Biochemist: The target is a bacterial DUF4911 domain-containing protein: MEKTKRFIMSREGIGFFKAILESYEEVALLTVLDGKRGDIQVIFPVCFEETVDGIIADMARFGIAFQEVADV

The starting antibody Fv, numbered sequentially along each chain, is: VH: QVQLQQSRAELARPGASVKMSCKASGYTFVGKFYQWVKQRPGQALEWIGYIETSKDNSKNNQKFKDKATLTADKSSSTAYMQLSSLTSDDSAVYYCARSEDLQLYWGQGTTLTVSS VL: DIVLTQSPAILSVTPGDSVSLSCRASQSVDNDVHWYQQRSHESPRLLITYYAYLLSGIPSRFSGNGSGTDFTLNINSVETEDFGMYFCQQNGNDPDTFGGGTKLEIK

Structure prediction before any mutation:
Amino acid sequence: MEKTKRFIMSREGIGFFKAILESYEEVALLTVLDGKRGDIQVIFPVCFEETVDGIIADMARFGIAFQEVADV
Amino acid sequence: QVQLQQSRAELARPGASVKMSCKASGYTFVGKFYQWVKQRPGQALEWIGYIETSKDNSKNNQKFKDKATLTADKSSSTAYMQLSSLTSDDSAVYYCARSEDLQLYWGQGTTLTVSS
Amino acid sequence: DIVLTQSPAILSVTPGDSVSLSCRASQSVDNDVHWYQQRSHESPRLLITYYAYLLSGIPSRFSGNGSGTDFTLNINSVETEDFGMYFCQQNGNDPDTFGGGTKLEIK
Repeated sequence: MEKTKRFIMSREGIGFFKAILESYEEVALLTVLDGKRGDIQVIFPVCFEETVDGIIADMARFGIAFQEVADV
Repeated sequence: QVQLQQSRAELARPGASVKMSCKASGYTFVGKFYQWVKQRPGQALEWIGYIETSKDNSKNNQKFKDKATLTADKSSSTAYMQLSSLTSDDSAVYYCARSEDLQLYWGQGTTLTVSS
Repeated sequence: DIVLTQSPAILSVTPGDSVSLSCRASQSVDNDVHWYQQRSHESPRLLITYYAYLLSGIPSRFSGNGSGTDFTLNINSVETEDFGMYFCQQNGNDPDTFGGGTKLEIK
């Protein structure tokens, strides 16, 4: 069972998020929907939700500009 | 550039309370995480906790639950930490810190001396 | 609380030497280890986050590796500005904790 989260995120934030997600083998897939807008989608198994949410919380603490948006 | 200006050195008696400030400038104050760290001379840094300024949510290290109270004032762009029931073990330099785009910005530190 | 044990406590080297600083966690902290530098009379500076992610503006002679419980900060060809204290921090388990530090000093 998989979950999806969608964000508008800075370019620096996308690079960081992708690098960290890739350091956890097979935790999530980050797809850039619109690079100019910073529109991204992250798809991950439900069993990794806590890990993904922890990274997102850390990004907020690190001052990365992003906003979670509704996935349509 | 984020700049954090901390309040000046404090001298206090055992059992007293002090309230330190950390004034932010250069960037938006609301929606940011302001963390507090204790450092005694020659010792490890100790994480006290943080406050997130949009929701005024704080999270403290349980070690400091009854020692430190973290608050924020949006109108003055200032984060505060109050230390209560002071003892000599509370003598240390206290830093506030905030990150912006993966860069960590520290205040200059506030030295607290607790003497009997 | 997770205890981070840093070794050695003091590391004396000559500029140009390459060094490795150890940080061992009392239990797994996954990848959530961060490295700070603190020079005398200065605020700490974050060098590396998530054990290996080098922050912008930090010289490439710094690198990190490790996983789980054993983490290493490497300094390739130490320069005179590198002398000072180095701390590791974990935030994978509440509460955040710091190691006791390694003092990097000139031989």

Structural biologist: All the structures and changes in binding here come from computation, not measurement.

Biochemist: What happens with VH E100Q and VL H34F together?

Structural biologist: VH Glu100, in CDR-H3, grazes target Phe62 and Gly63, and VL His34, in CDR-L1, grazes Phe62. The design ranks worse than the start, which remains our reference. No reliable binding mode emerges, and either mutation could be responsible.

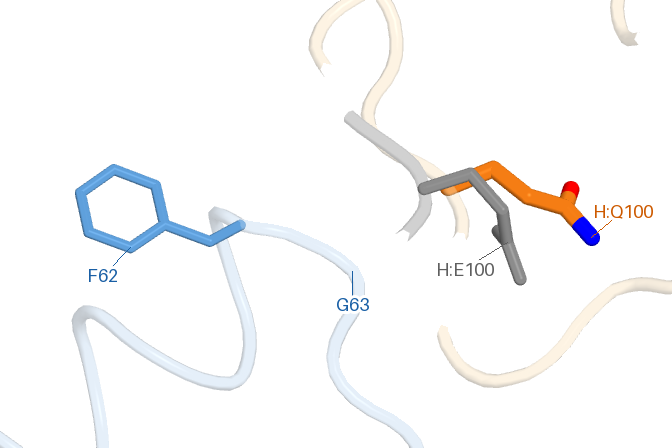
VH E100Q near target Phe62 and Gly63, with the old side chain gray, the new one orange and target residues blue. Here and below, any dashes link polar atoms that lie close in one sampled model; a bond that most other predictions lack is treated as absent in the text.

Biochemist: How about VH L102Y with VL Y50L?

Structural biologist: VH Leu102 rests against target Phe16, Phe62 and Ile64, with a backbone hydrogen bond to Phe62. VL Tyr50, in CDR-L2, contacts target Phe16, Ile20 and Phe62 and hydrogen-bonds to Asp58. The pair is predicted to be damaging. The placement becomes uncertain, perhaps because this hydrophobic patch is sensitive to side-chain shape.

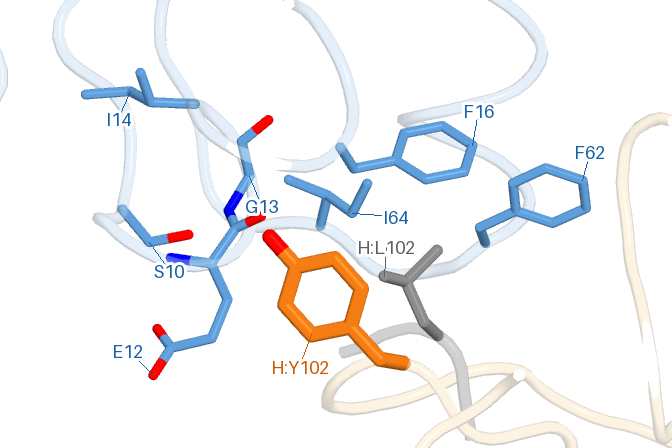
VH L102Y with target Glu12, Phe16, Phe62 and Ile64.

Biochemist: And VH E100N alone?

Structural biologist: Replacing that lightly engaged glutamate is predicted to be neutral, so the reference stands. Asn100 brushes target Ala65 and the binder shifts. VH Phe33 and Gln35 gain contacts with target Ala57 and Arg61, respectively, while CDR-H3 loses its backbone hydrogen bonds to Phe62 and Gly63. These changes may cancel out.

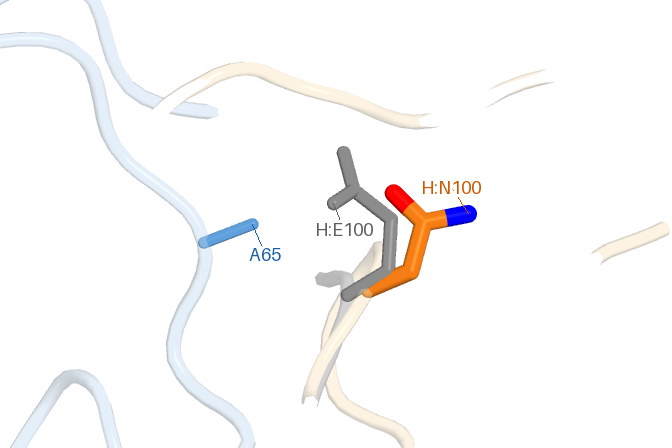
VH E100N beside target Ala65.

Biochemist: What does VH S99K do?

Structural biologist: VH Ser99 lies against target Phe62. Lysine ranks worse and leaves no dependable model of the complex. A long, charged side chain may be hard to accommodate beside that ring.

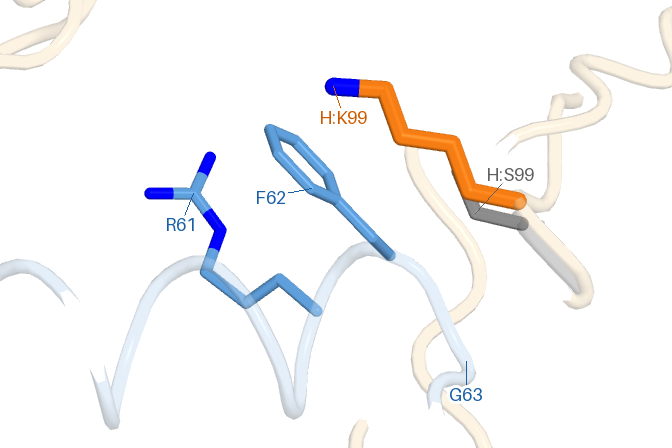
VH S99K with target Arg61, Phe62 and Gly63.

Biochemist: What about VL D30E?

Structural biologist: VL Asp30, in CDR-L1, only skims target Tyr24. The mutation is predicted to be tolerated, with no gain, and isn't kept. Glutamate makes no lasting target contact, suggesting that this position is peripheral.

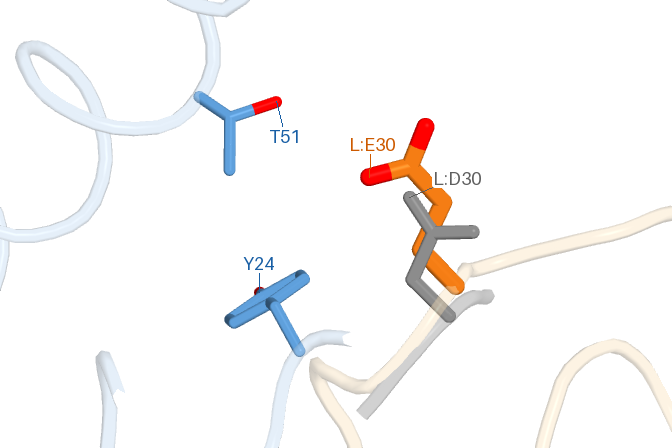
VL D30E with target Tyr24 and Thr51.

Biochemist: And VL V33L, in the same loop?

Structural biologist: VL Val33 has no persistent contact with the target. The design ranks about level with the reference, which stays. Leucine doesn't engage the target either, and VL Tyr50 loses its contact with target Phe62 at no evident cost.

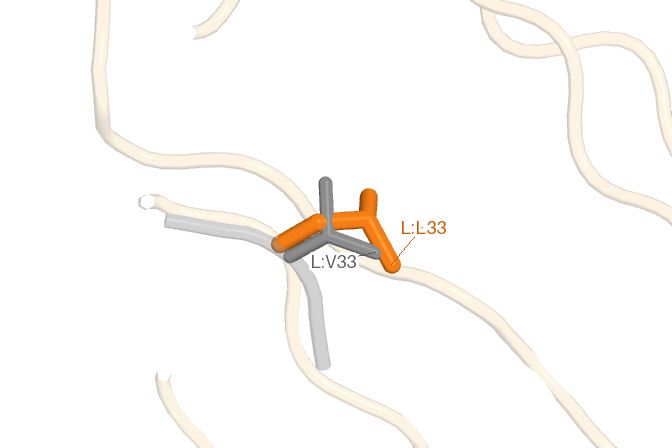
VL V33L, with no target residue close enough to show.

Biochemist: How does VL N91F fare?

Structural biologist: VL Asn91, in CDR-L3, hydrogen-bonds to target Asp58. Phenylalanine is predicted to stabilize the complex greatly, making this the new reference. The ring packs against target Asp58 and Phe62. Covering more of the hydrophobic patch probably outweighs the lost hydrogen bond.

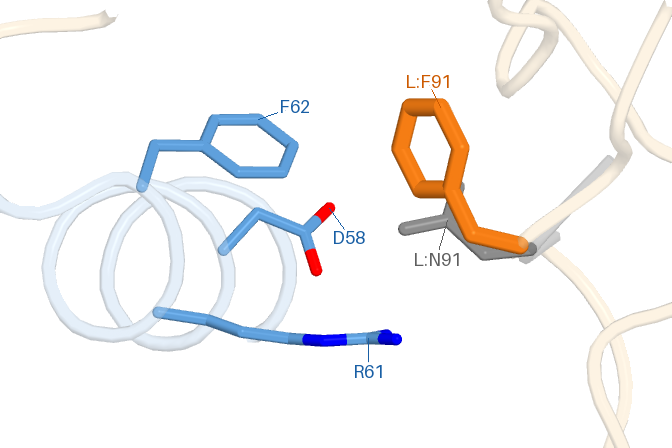
VL N91F with target Asp58, Arg61 and Phe62.

Biochemist: On that background, what does VL N31D do?

Structural biologist: VL Asn31 leans on target Tyr24. The mutation is predicted to be deleterious. Aspartate loses that contact, possibly because a short acid between VL Asp30 and Asp32 crowds negative charge into the loop and prefers water.

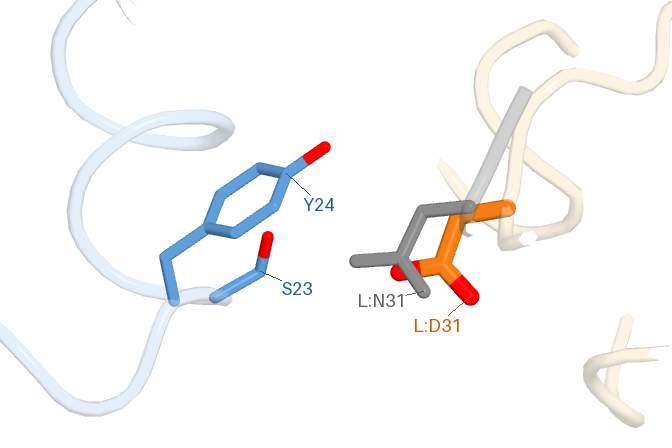
VL N31D with target Ser23 and Tyr24.

Biochemist: What about VL N31R with VL A52F?

Structural biologist: Asn31 has that Tyr24 contact, while VL Ala52, in CDR-L2, has no regular partner on the target. This design ranks better, and both mutations enter the reference. Arg31 keeps the packing and hydrogen-bonds to target Ser23, while Phe52 settles against target Ile20 and Ser23. Longer reach plausibly helps at both sites, though the credit can't be divided.

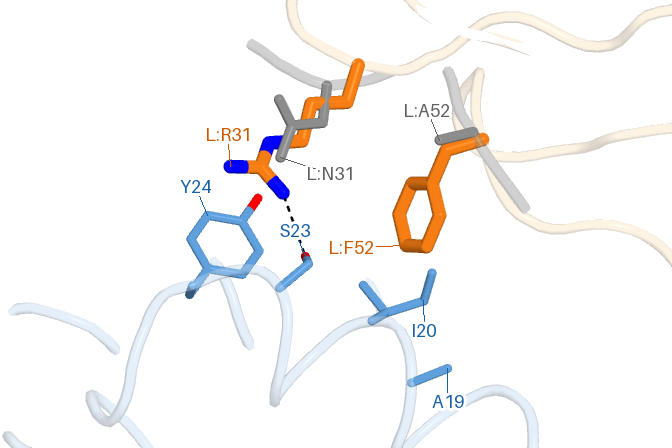
VL N31R and A52F with target Ala19, Ile20, Ser23 and Tyr24.

Biochemist: And VH S99D with VL F52I?

Structural biologist: VH Ser99 touches target Phe62, and VL Phe52 covers target Ile20 and Ser23. The pair is predicted to destabilize the complex severely. With no trustworthy placement, I can only suspect the charge beside Phe62, the missing VL ring, or both.

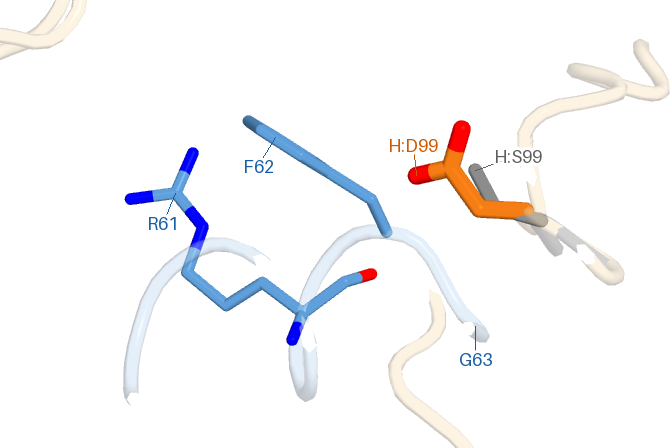
VH S99D with target Arg61, Phe62 and Gly63.

Biochemist: What comes of VL Y50L with VL S56D?

Structural biologist: VL Tyr50 now spans target Phe16, Ile20, Ile55 and Phe62 and hydrogen-bonds to Asp58. VL Ser56 just reaches target Glu12. The design ranks far worse, and its binding mode is unresolved. Leucine lacks tyrosine's broad ring and hydroxyl, and both designs carrying Y50L fall behind. Neither isolates it, however, and here Asp56 might also repel Glu12.

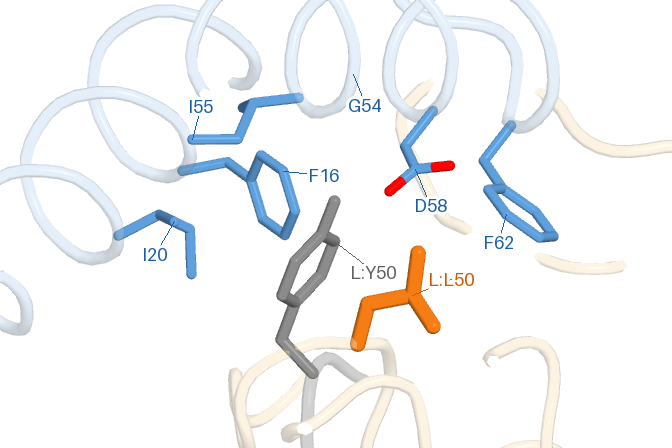
VL Y50L with target Phe16, Ile20, Ile55, Asp58 and Phe62.

Biochemist: How about VH D101Y?

Structural biologist: VH Asp101 hydrogen-bonds to target Ser10, sits against Glu12 and pairs its backbone with Gly63. Tyrosine is predicted to be highly damaging. Of those contacts, only the backbone bond survives. VH Gln35 gains a hydrogen bond to target Arg61, but VH Leu102 loses its bond to target Phe62, as does VL Arg31 to target Ser23. The bulky ring seems to unsettle the wider interface.

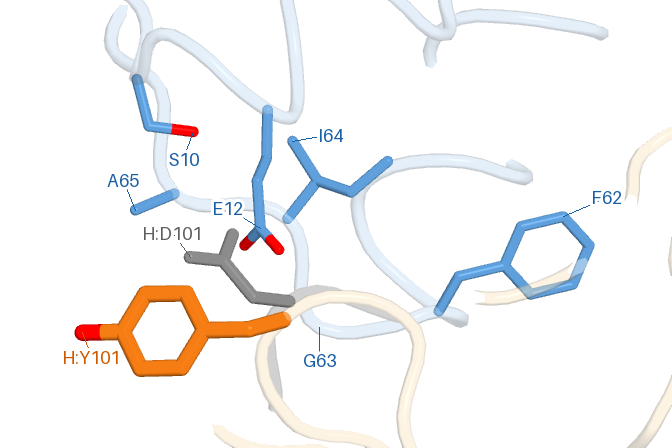
VH D101Y with target Ser10, Glu12 and Gly63.

Biochemist: What does VL R31V do?

Structural biologist: VL Arg31 hydrogen-bonds to target Ser23 and lies along Tyr24. Valine ranks worse. It can't form that side-chain bond and scarcely reaches Tyr24, suggesting that arginine's length and polar tip contribute in their own right.

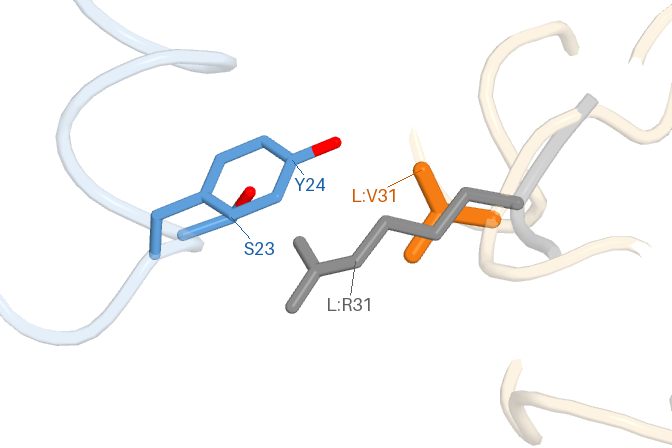
VL R31V with target Ser23 and Tyr24.

Biochemist: And VH F33I with VH S99D?

Structural biologist: VH Phe33, in CDR-H1, rests on target Ala60 and Arg61, and Ser99 on target Phe62. The combination is predicted to be deleterious. Ile33 makes only glancing contact, while Asp99 still meets Phe62. Lost aromatic packing or the cost of shielding a charge from water could explain it. Every design with a charge at VH 99 ranks worse, though aspartate never appears alone.

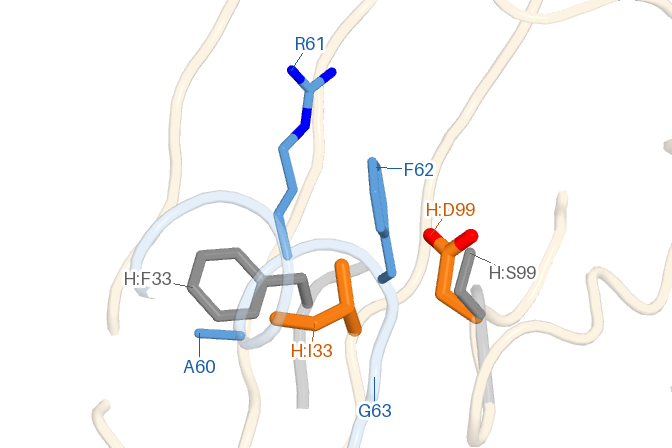
VH F33I and S99D with target Ala60, Arg61, Phe62 and Gly63.

Biochemist: What about VL D32R?

Structural biologist: VL Asp32 sits close to target Asp58, acid beside acid. Reversing the charge is predicted to be advantageous, and this becomes the reference. Arg32 forms a salt bridge with Asp58, so attraction likely replaces repulsion.

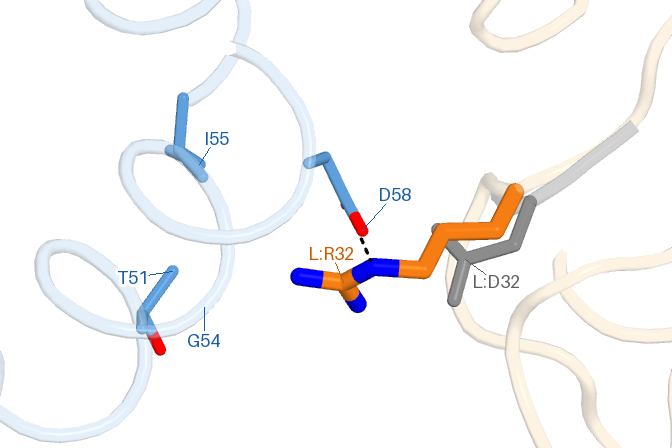
VL D32R with target Thr51, Gly54, Ile55 and Asp58.

Biochemist: Which design is best overall?

Structural biologist: The one carrying VL N31R, D32R, A52F and N91F, with VH unchanged. It ranks far better than the start, and its interface is predicted with confidence. Its sequence is: VH: QVQLQQSRAELARPGASVKMSCKASGYTFVGKFYQWVKQRPGQALEWIGYIETSKDNSKNNQKFKDKATLTADKSSSTAYMQLSSLTSDDSAVYYCARSEDLQLYWGQGTTLTVSS VL: DIVLTQSPAILSVTPGDSVSLSCRASQSVDRRVHWYQQRSHESPRLLITYYFYLLSGIPSRFSGNGSGTDFTLNINSVETEDFGMYFCQQFGNDPDTFGGGTKLEIK

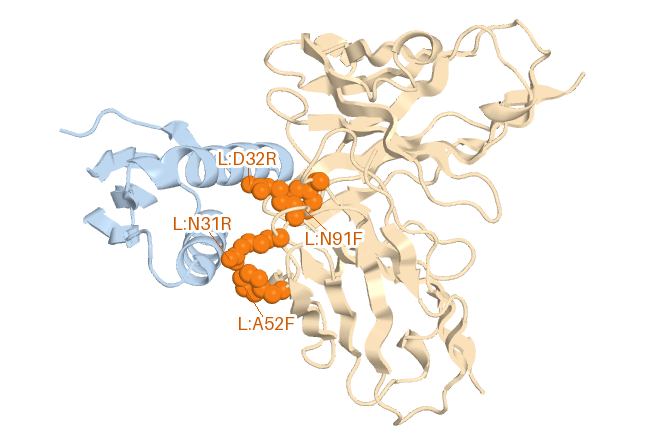
The final complex, with the target pale blue, the binder pale orange and side chains that differ from the start as orange spheres.

Biochemist: So what does this target want from a binder?

Structural biologist: The predictions favor broad hydrophobic coverage of target Phe16, Ile20 and Phe62, supplied by VH Leu102 and the rings of VL Tyr50, Phe52, Tyr53 and Phe91. Around that patch they favor complementary charges: VL Arg32 opposite target Asp58, and VL Asp96 opposite target Arg61, which VH Phe33 and Tyr50 also flank. A long hydrogen-bond donor at VL 31 suits target Ser23 and Tyr24. In CDR-H3, they favor keeping a small, uncharged Ser99, a compact Asp101 toward target Ser10, and the backbone bonds to target Phe62 and Gly63.

They disfavor an acid facing target Asp58, aspartate or valine at VL 31, lysine at VH 99 and tyrosine at VH 101. Replacing the rings at VH 33, VL 50 or VL 52 with aliphatic side chains also looks risky, though that evidence comes only from paired mutations.